The target was an SH3 domain-containing protein from Streptococcus, possibly represented here by a single domain, and the binder was a nanobody of 126 residues. All structures and binding outcomes below came from computation, and none was measured in an experiment.

Target sequence: MQNIPEQGSYTFNEVVEVKNEPKMSAPTEFTFEKGFKLGYYDKVLEADNYQWISYVSYGGLRRYVLIN

Starting nanobody: EVQLVESGGGLVQAGDSLRLSCTASGRTISNSMVAWFRQAPGKEREFVSVIMVKSGSTDYADSVRGRFSISADSAKNTVYLQMNSLKPEDTAVYYCAVSASGSGYNPNPEENFAHWGQGTQVTVSS

In silico complex, binder last:
């Protein structure tokens, strides 16, 4: 588990999957490409044996990004 | 030079449908975020909907979820906003916008978008 701030920005060093649940089995809604900056996340969690960051989309949906 | 042209606005009655179009020139939109915003008289411009064109994934403001549908036709370099069950509260100038190359996902959605159309008026009478 990485020690990262509980909120902030995150720049991805690889293609990452964005999901609506913090589960590996959940459908991938879309990806962020290598080098893409998520300008805000407000939650860090461990779920399904992985570390996730999470943000609320412009439309109010909670999204989860696998980082570890 | 990137240019966006909106069309499809007009005057309709509550409960009607309209489809807005946004056609881009000067750049393909296939790897872009394309969004609709709107501004009603006396109010701040607000987010309506966005599409991640490559994946087809969409997001909507709560006030329009279930009534509006955003889609893209990459072959025509065009994004659509299908607006159903229109209400007087939907009256606004609607703008389309496309993200800059190498973009991020900023806390203020307007900061993601480098290129904006001139807007198209939608008026919904009761």

Residues are numbered sequentially along each chain, without an antibody numbering scheme. In the starting model, the binder's CDR2 lay against an aromatic patch, with M52 touching target F30 and F32, and binder S57 touching F30. Nearby, binder D59 hydrogen-bonded to the target's own S57 and to the backbone of its Y58–G59 loop. The framework contributed F47, resting against target Y58, and R65, bonded to the backbone of target G59.

In CDR3, Y105 nestled against target L38, Y55 and Y58, and the backbone of N106 hydrogen-bonded to Y58. Binder P107 and P109 leaned on target Y40 and Y58, respectively. Each trial altered the working design, meaning the best one so far, and was compared with it.

The first trial, M52→L/E110→L, was predicted to preserve affinity. In CDR2, leucine kept the methionine's contact with target F32 but lost F30, while binder position 110 in CDR3 made no lasting contact with the target as either residue. A shorter, branched hydrophobic side chain therefore seemed tolerable at 52, although the two substitutions were not separated. Neither was kept.

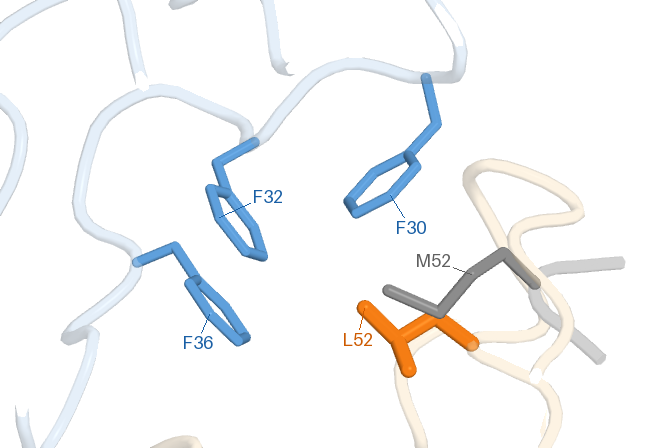
M52→L beside target F30, F32 and F36, with the old side chain in gray, the new one in orange and target residues in blue. Here and below, any dashes link polar atoms that lie close in one sampled model; the text goes by what most predictions agree on, which may be fewer bonds.

With D59→Y/S103→V, the binder was expected to bind far worse. The variant could not be placed on the target with any confidence, so its contacts were unknown. Binder S103 in CDR3 had only grazed target F36 and K37, whereas D59 had bonded to target S57 and the loop beyond it. That made the lost aspartate the likelier cause, though this pair alone could not establish it.

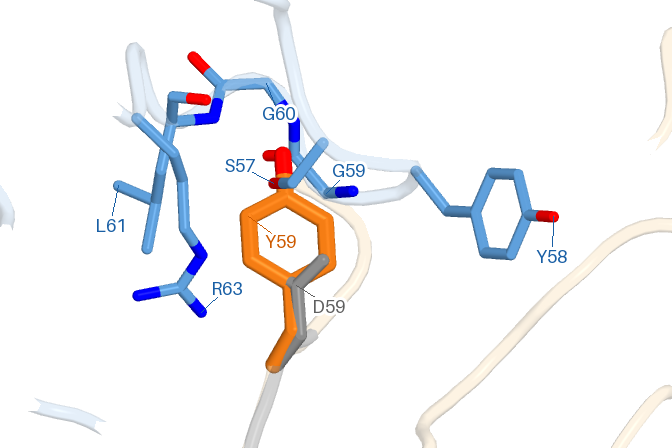
D59→Y laid onto the working design's pose, near target S57, Y58, G59 and R63.

Once S57→G was introduced into CDR2, the nanobody became a tighter binder in the prediction. The serine had rested against target F30, which glycine hardly reached. However, binder S55 now settled against target T31 and hydrogen-bonded to its backbone. Glycine takes up little room and permits unusual backbone angles, so it may have let the loop seat more closely. This variant became the working design.

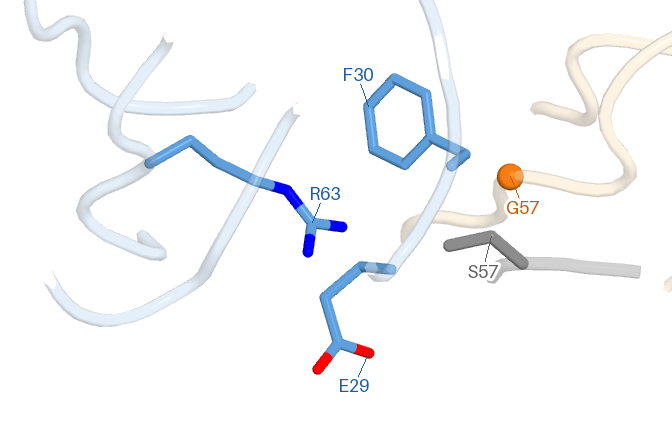
S57→G beside target E29, F30 and R63.

G57→F gave a much weaker predicted binder than the working design. Phenylalanine restored direct contact with target F30, but binder M52 lost its contact with target F32, and binder S55 no longer rested on T31. The ring apparently gained its own contact at the cost of displacing its neighbours, and glycine stayed.

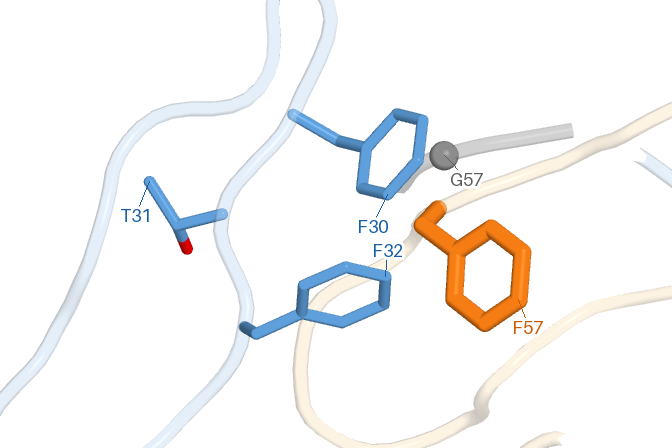
G57→F beside target F30, T31 and F32.

The variant D59→A was computed to lower affinity sharply, and it yielded no reliable binding arrangement. Alanine lacks the carboxylate that had bonded to target S57 and the backbone of Y58 and G59. Since it adds no bulk, the loss of those polar interactions was a more plausible explanation than crowding.

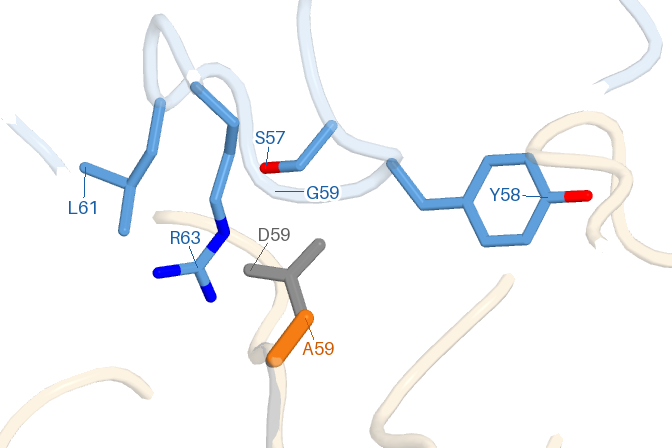
D59→A laid onto the working design's pose, near target S57, Y58 and G59.

As for D59→N, predicted binding ended up far worse, again without a dependable model of the complex. Asparagine is nearly the size of aspartate, but it is neutral and replaces an accepting oxygen with a donating amide group. A serine hydroxyl and backbone NH groups suit a carboxylate well, which suggested that this part of the target needed that specific chemistry.

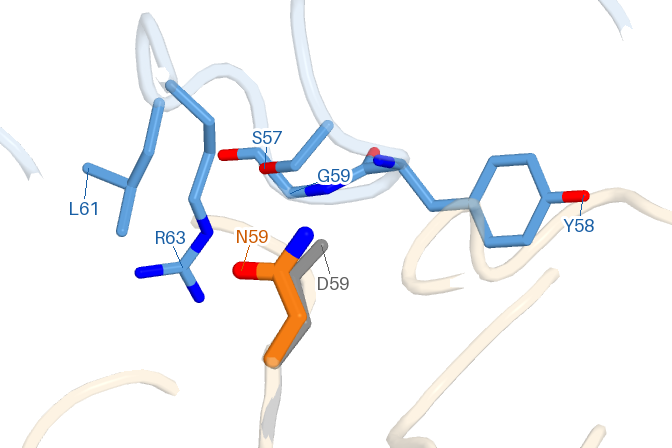
D59→N laid onto the working design's pose, near target S57, Y58 and G59.

Introducing D59→T/P109→L made the nanobody a much weaker binder by prediction, and its position on the target became uncertain. Threonine offered only a short hydroxyl side chain in place of the carboxylate, while leucine replaced a rigid CDR3 proline that had lain against target Y58. The earlier results at binder position 59 could account for the decline, so little could be concluded about 109.

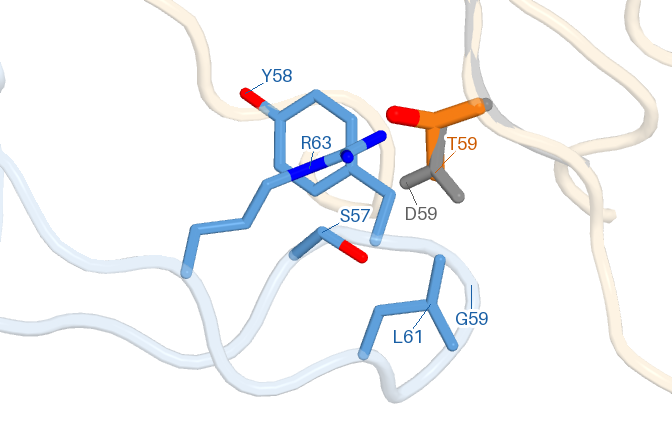
D59→T laid onto the working design's pose, near target S57, Y58 and G59.

The binder with P107→F was predicted to be comparable to the working design. Phenylalanine lay against target Y40, as proline had, but the surrounding CDR3 contacts shifted. Binder G102 and G104 gained backbone hydrogen bonds with target K37, and G104 also with G39. Meanwhile, binder Y105 lost its contact with target F36 and its backbone bond to K37, and binder R65 left target L61. The gains and losses may have cancelled, and proline was retained.

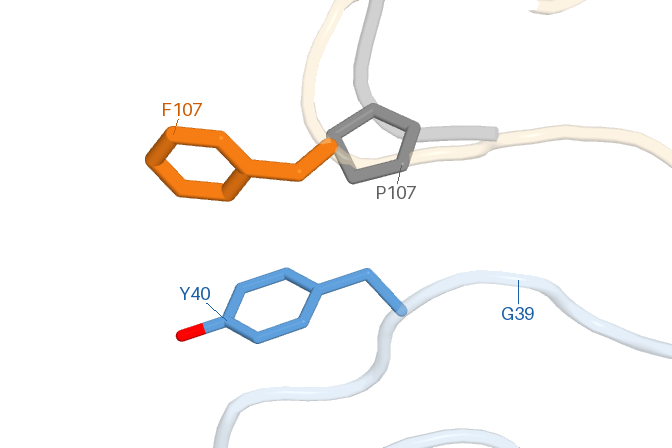
P107→F beside target G39 and Y40.

M52→I was modelled as leaving affinity about the same. In the working design, the methionine reached target F30, F32 and F36. Isoleucine kept the first two, while binder S55 stopped resting against target T31. As with leucine, a different hydrophobic shape seemed acceptable on this aromatic patch but offered no advantage, so methionine remained.

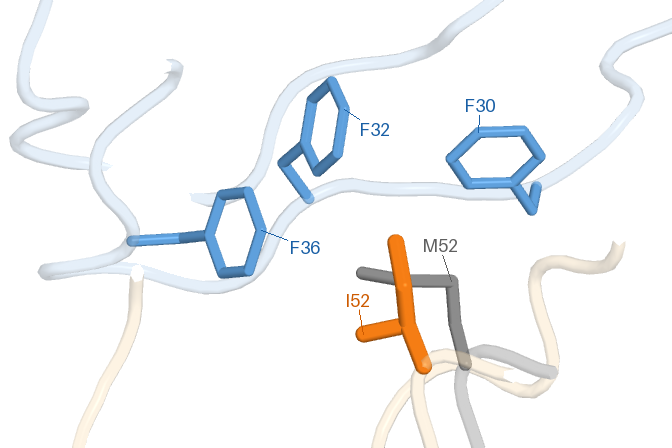
M52→I beside target F30, F32 and F36.

With Y105→G, the binder ended up with worse predicted binding. The CDR3 tyrosine had lain among target F36, L38, Y55 and Y58, with its backbone bonded to K37 and G39. Glycine made only a backbone hydrogen bond to Y58, and binder N106 lost its bond to that residue. Binder M33 and V50 gained contact with target Y58, and binder G102 bonded to K37, but these gains apparently could not make up for an emptied hydrophobic pocket.

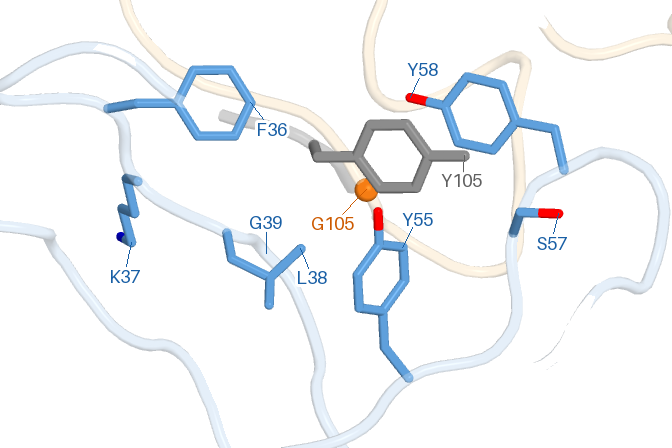
Y105→G among target F36, K37, L38, G39, Y55 and Y58.

Once G104→W/Y105→A was in place, the nanobody was expected to be a weaker binder. Binder G104 had only brushed target K37. Tryptophan there took over part of the tyrosine's role, contacting target F36 and Y58, hydrogen-bonding to Y58 and pairing its backbone with K37 and G39. Alanine at 105 only skimmed the surface, and neither new residue packed against target L38 or Y55. Moving the aromatic bulk one position along thus seemed an incomplete replacement, and the pair was dropped.

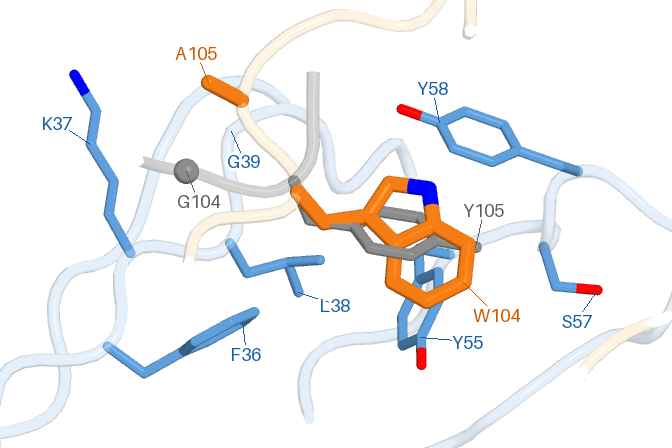
G104→W/Y105→A among target F36, K37, L38, G39, Y55 and Y58.

D59→Y on its own produced a far weaker predicted hit than the working design, with no trustworthy placement on the target. A large phenol presumably could not reproduce the compact carboxylate's bonds to target S57, Y58 and G59. The tyrosine was therefore enough to cause a large decline without the S103→V that had accompanied it earlier.

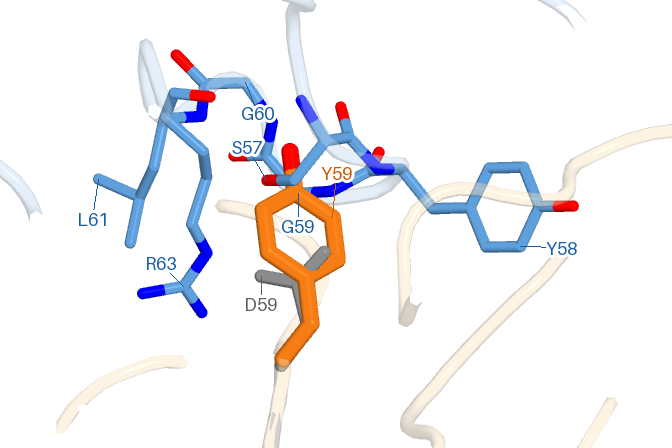
D59→Y alone, laid onto the working design's pose, near target S57, Y58, G59 and R63.

The variant G57→K was predicted to lower affinity greatly. It placed a long, positively charged side chain where glycine had just skimmed target F30. No convincing complex emerged, so contacts could not explain the result. Like the phenylalanine trial, it was consistent with CDR2 needing glycine's small size or backbone freedom.

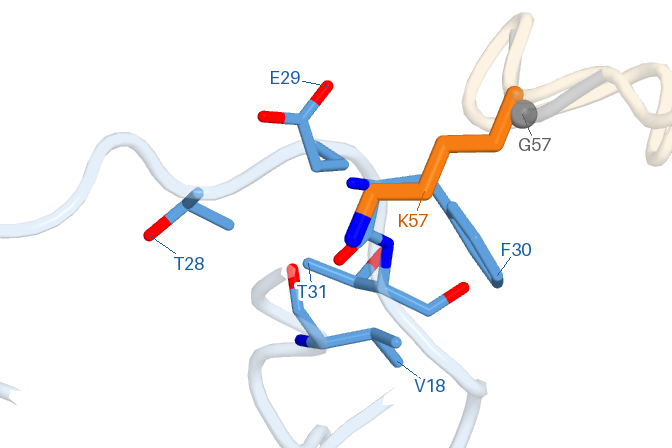
G57→K laid onto the working design's pose, near target E29, F30 and T31.

As for G57→E, computed binding was also far worse. Glutamate lay against target F30 and formed a salt bridge with target R63, while binder M33 gained contact with target Y58, and binder G102 and G104 bonded to the backbone of K37. However, binder S55 lost both its packing and its hydrogen bond at target T31, and the backbone of binder T58 lost its bond to R63. Aromatic, positive and negative side chains had now all fared poorly at 57, which pointed to loop fit more than charge.

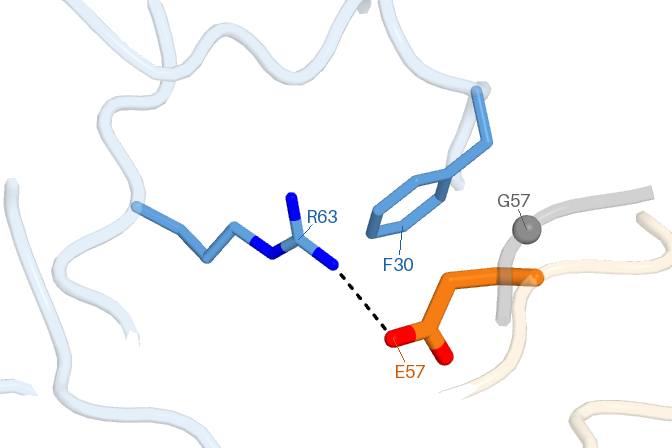
G57→E beside target F30 and R63.

Introducing Y105→L made the nanobody a tighter predicted binder. Leucine retained the tyrosine's contacts with target F36, L38, Y55 and Y58, kept the backbone pairing with K37 and G39, and also reached F32. It gave up the tyrosine's hydrogen bond to the backbone of target Y58. Together with the glycine and alanine results, this suggested that the pocket needed well-fitting hydrophobic bulk and could do without a ring or hydroxyl. The working design now carried S57→G/Y105→L.

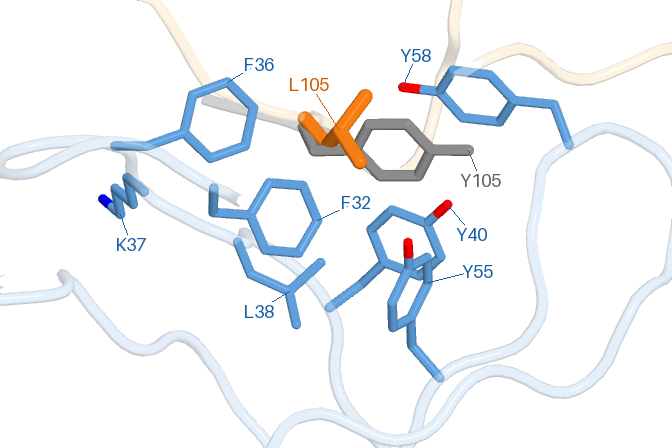
Y105→L among target F32, F36, L38, Y55 and Y58.

The binder with D59→G/P109→I was expected to be much weaker than the working design, and no credible pose was found for it. The pair removed the carboxylate that bonded to the target's S57–G59 segment, along with the proline beside target Y58. Position 109 had again changed only in company with 59, so its own tolerance remained unknown.

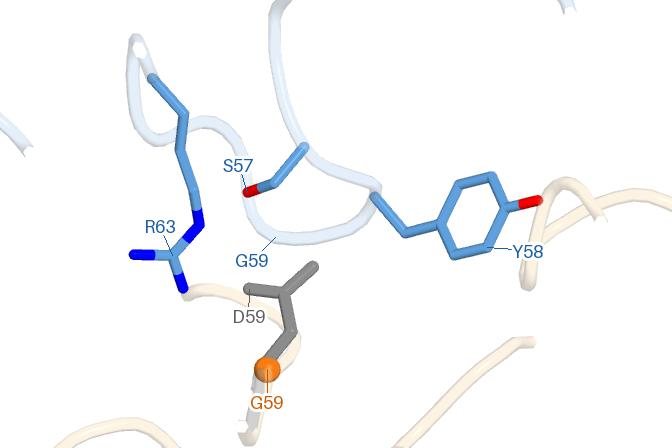
D59→G laid onto the working design's pose, near target S57, Y58 and G59.

The CDR3 variant N106→S/N112→D was predicted to enhance affinity. Serine at 106 only lightly touched target G39 and Y58, losing the backbone bond that asparagine had made to Y58. Aspartate at 112 hydrogen-bonded to Y58, as its predecessor had. Binder M33 shifted from target F36 to Y58, and binder V50 joined it there. Binder L105 lost its backbone pairing with target K37 and G39, while binder G102 gained a bond to K37. A charged acceptor for the Y58 hydroxyl or closer packing around that ring may have helped, but neither substitution was tested alone. Both were kept.

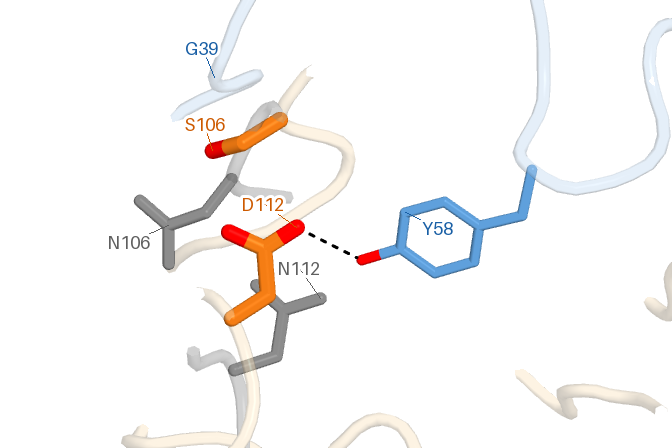
N106→S/N112→D beside target G39 and Y58.

The best design overall carried S57→G/Y105→L/N106→S/N112→D. It was predicted to bind far better than the starting nanobody, and its interface was modelled with confidence.

Final nanobody: EVQLVESGGGLVQAGDSLRLSCTASGRTISNSMVAWFRQAPGKEREFVSVIMVKSGGTDYADSVRGRFSISADSAKNTVYLQMNSLKPEDTAVYYCAVSASGSGLSPNPEEDFAHWGQGTQVTVSS

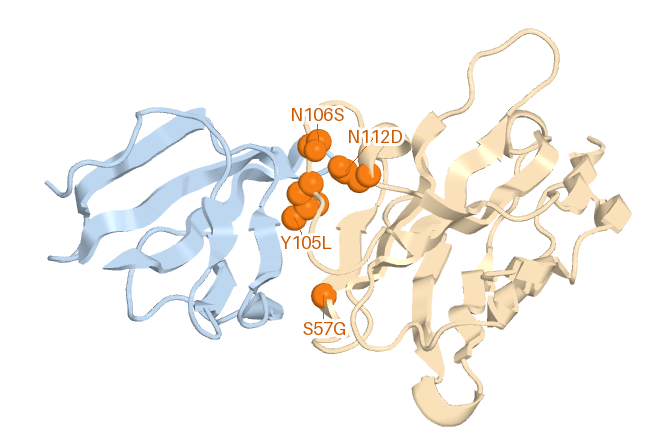
The whole final complex, with the target in pale blue, the binder in pale orange and the side chains that differ from the start as orange spheres.

Taken together, the predictions favored a binder that surrounded target Y58 and anchored the loop containing it. Binder M33, F47, V50, P109 and F113 enclosed that tyrosine, and D112 hydrogen-bonded to it. Aspartate at binder position 59 supplied the anchor, bonding to target S57 and the backbone of Y58 and G59. Every variant that replaced it, even with asparagine, was predicted to bind far worse.

At binder position 105, the models favored a substantial hydrophobic side chain against target F32, F36, L38, Y55 and Y58, with leucine the best of those tried. Shrinking this residue was unfavorable, even with a tryptophan next door. The surrounding CDR3 backbone paired with target K37, G39 and Y40, and serine at 106 with aspartate at 112 was favored as a pair. Binder positions 52 and 107 were more forgiving, accepting other hydrophobic residues without a predicted gain.

Beside target F30, the predictions favored glycine at binder position 57, with binder S55 settled against target T31. Large or charged side chains at 57 were best avoided, because even a new aromatic contact or salt bridge there came with the loss of neighbouring interactions and much weaker predicted binding.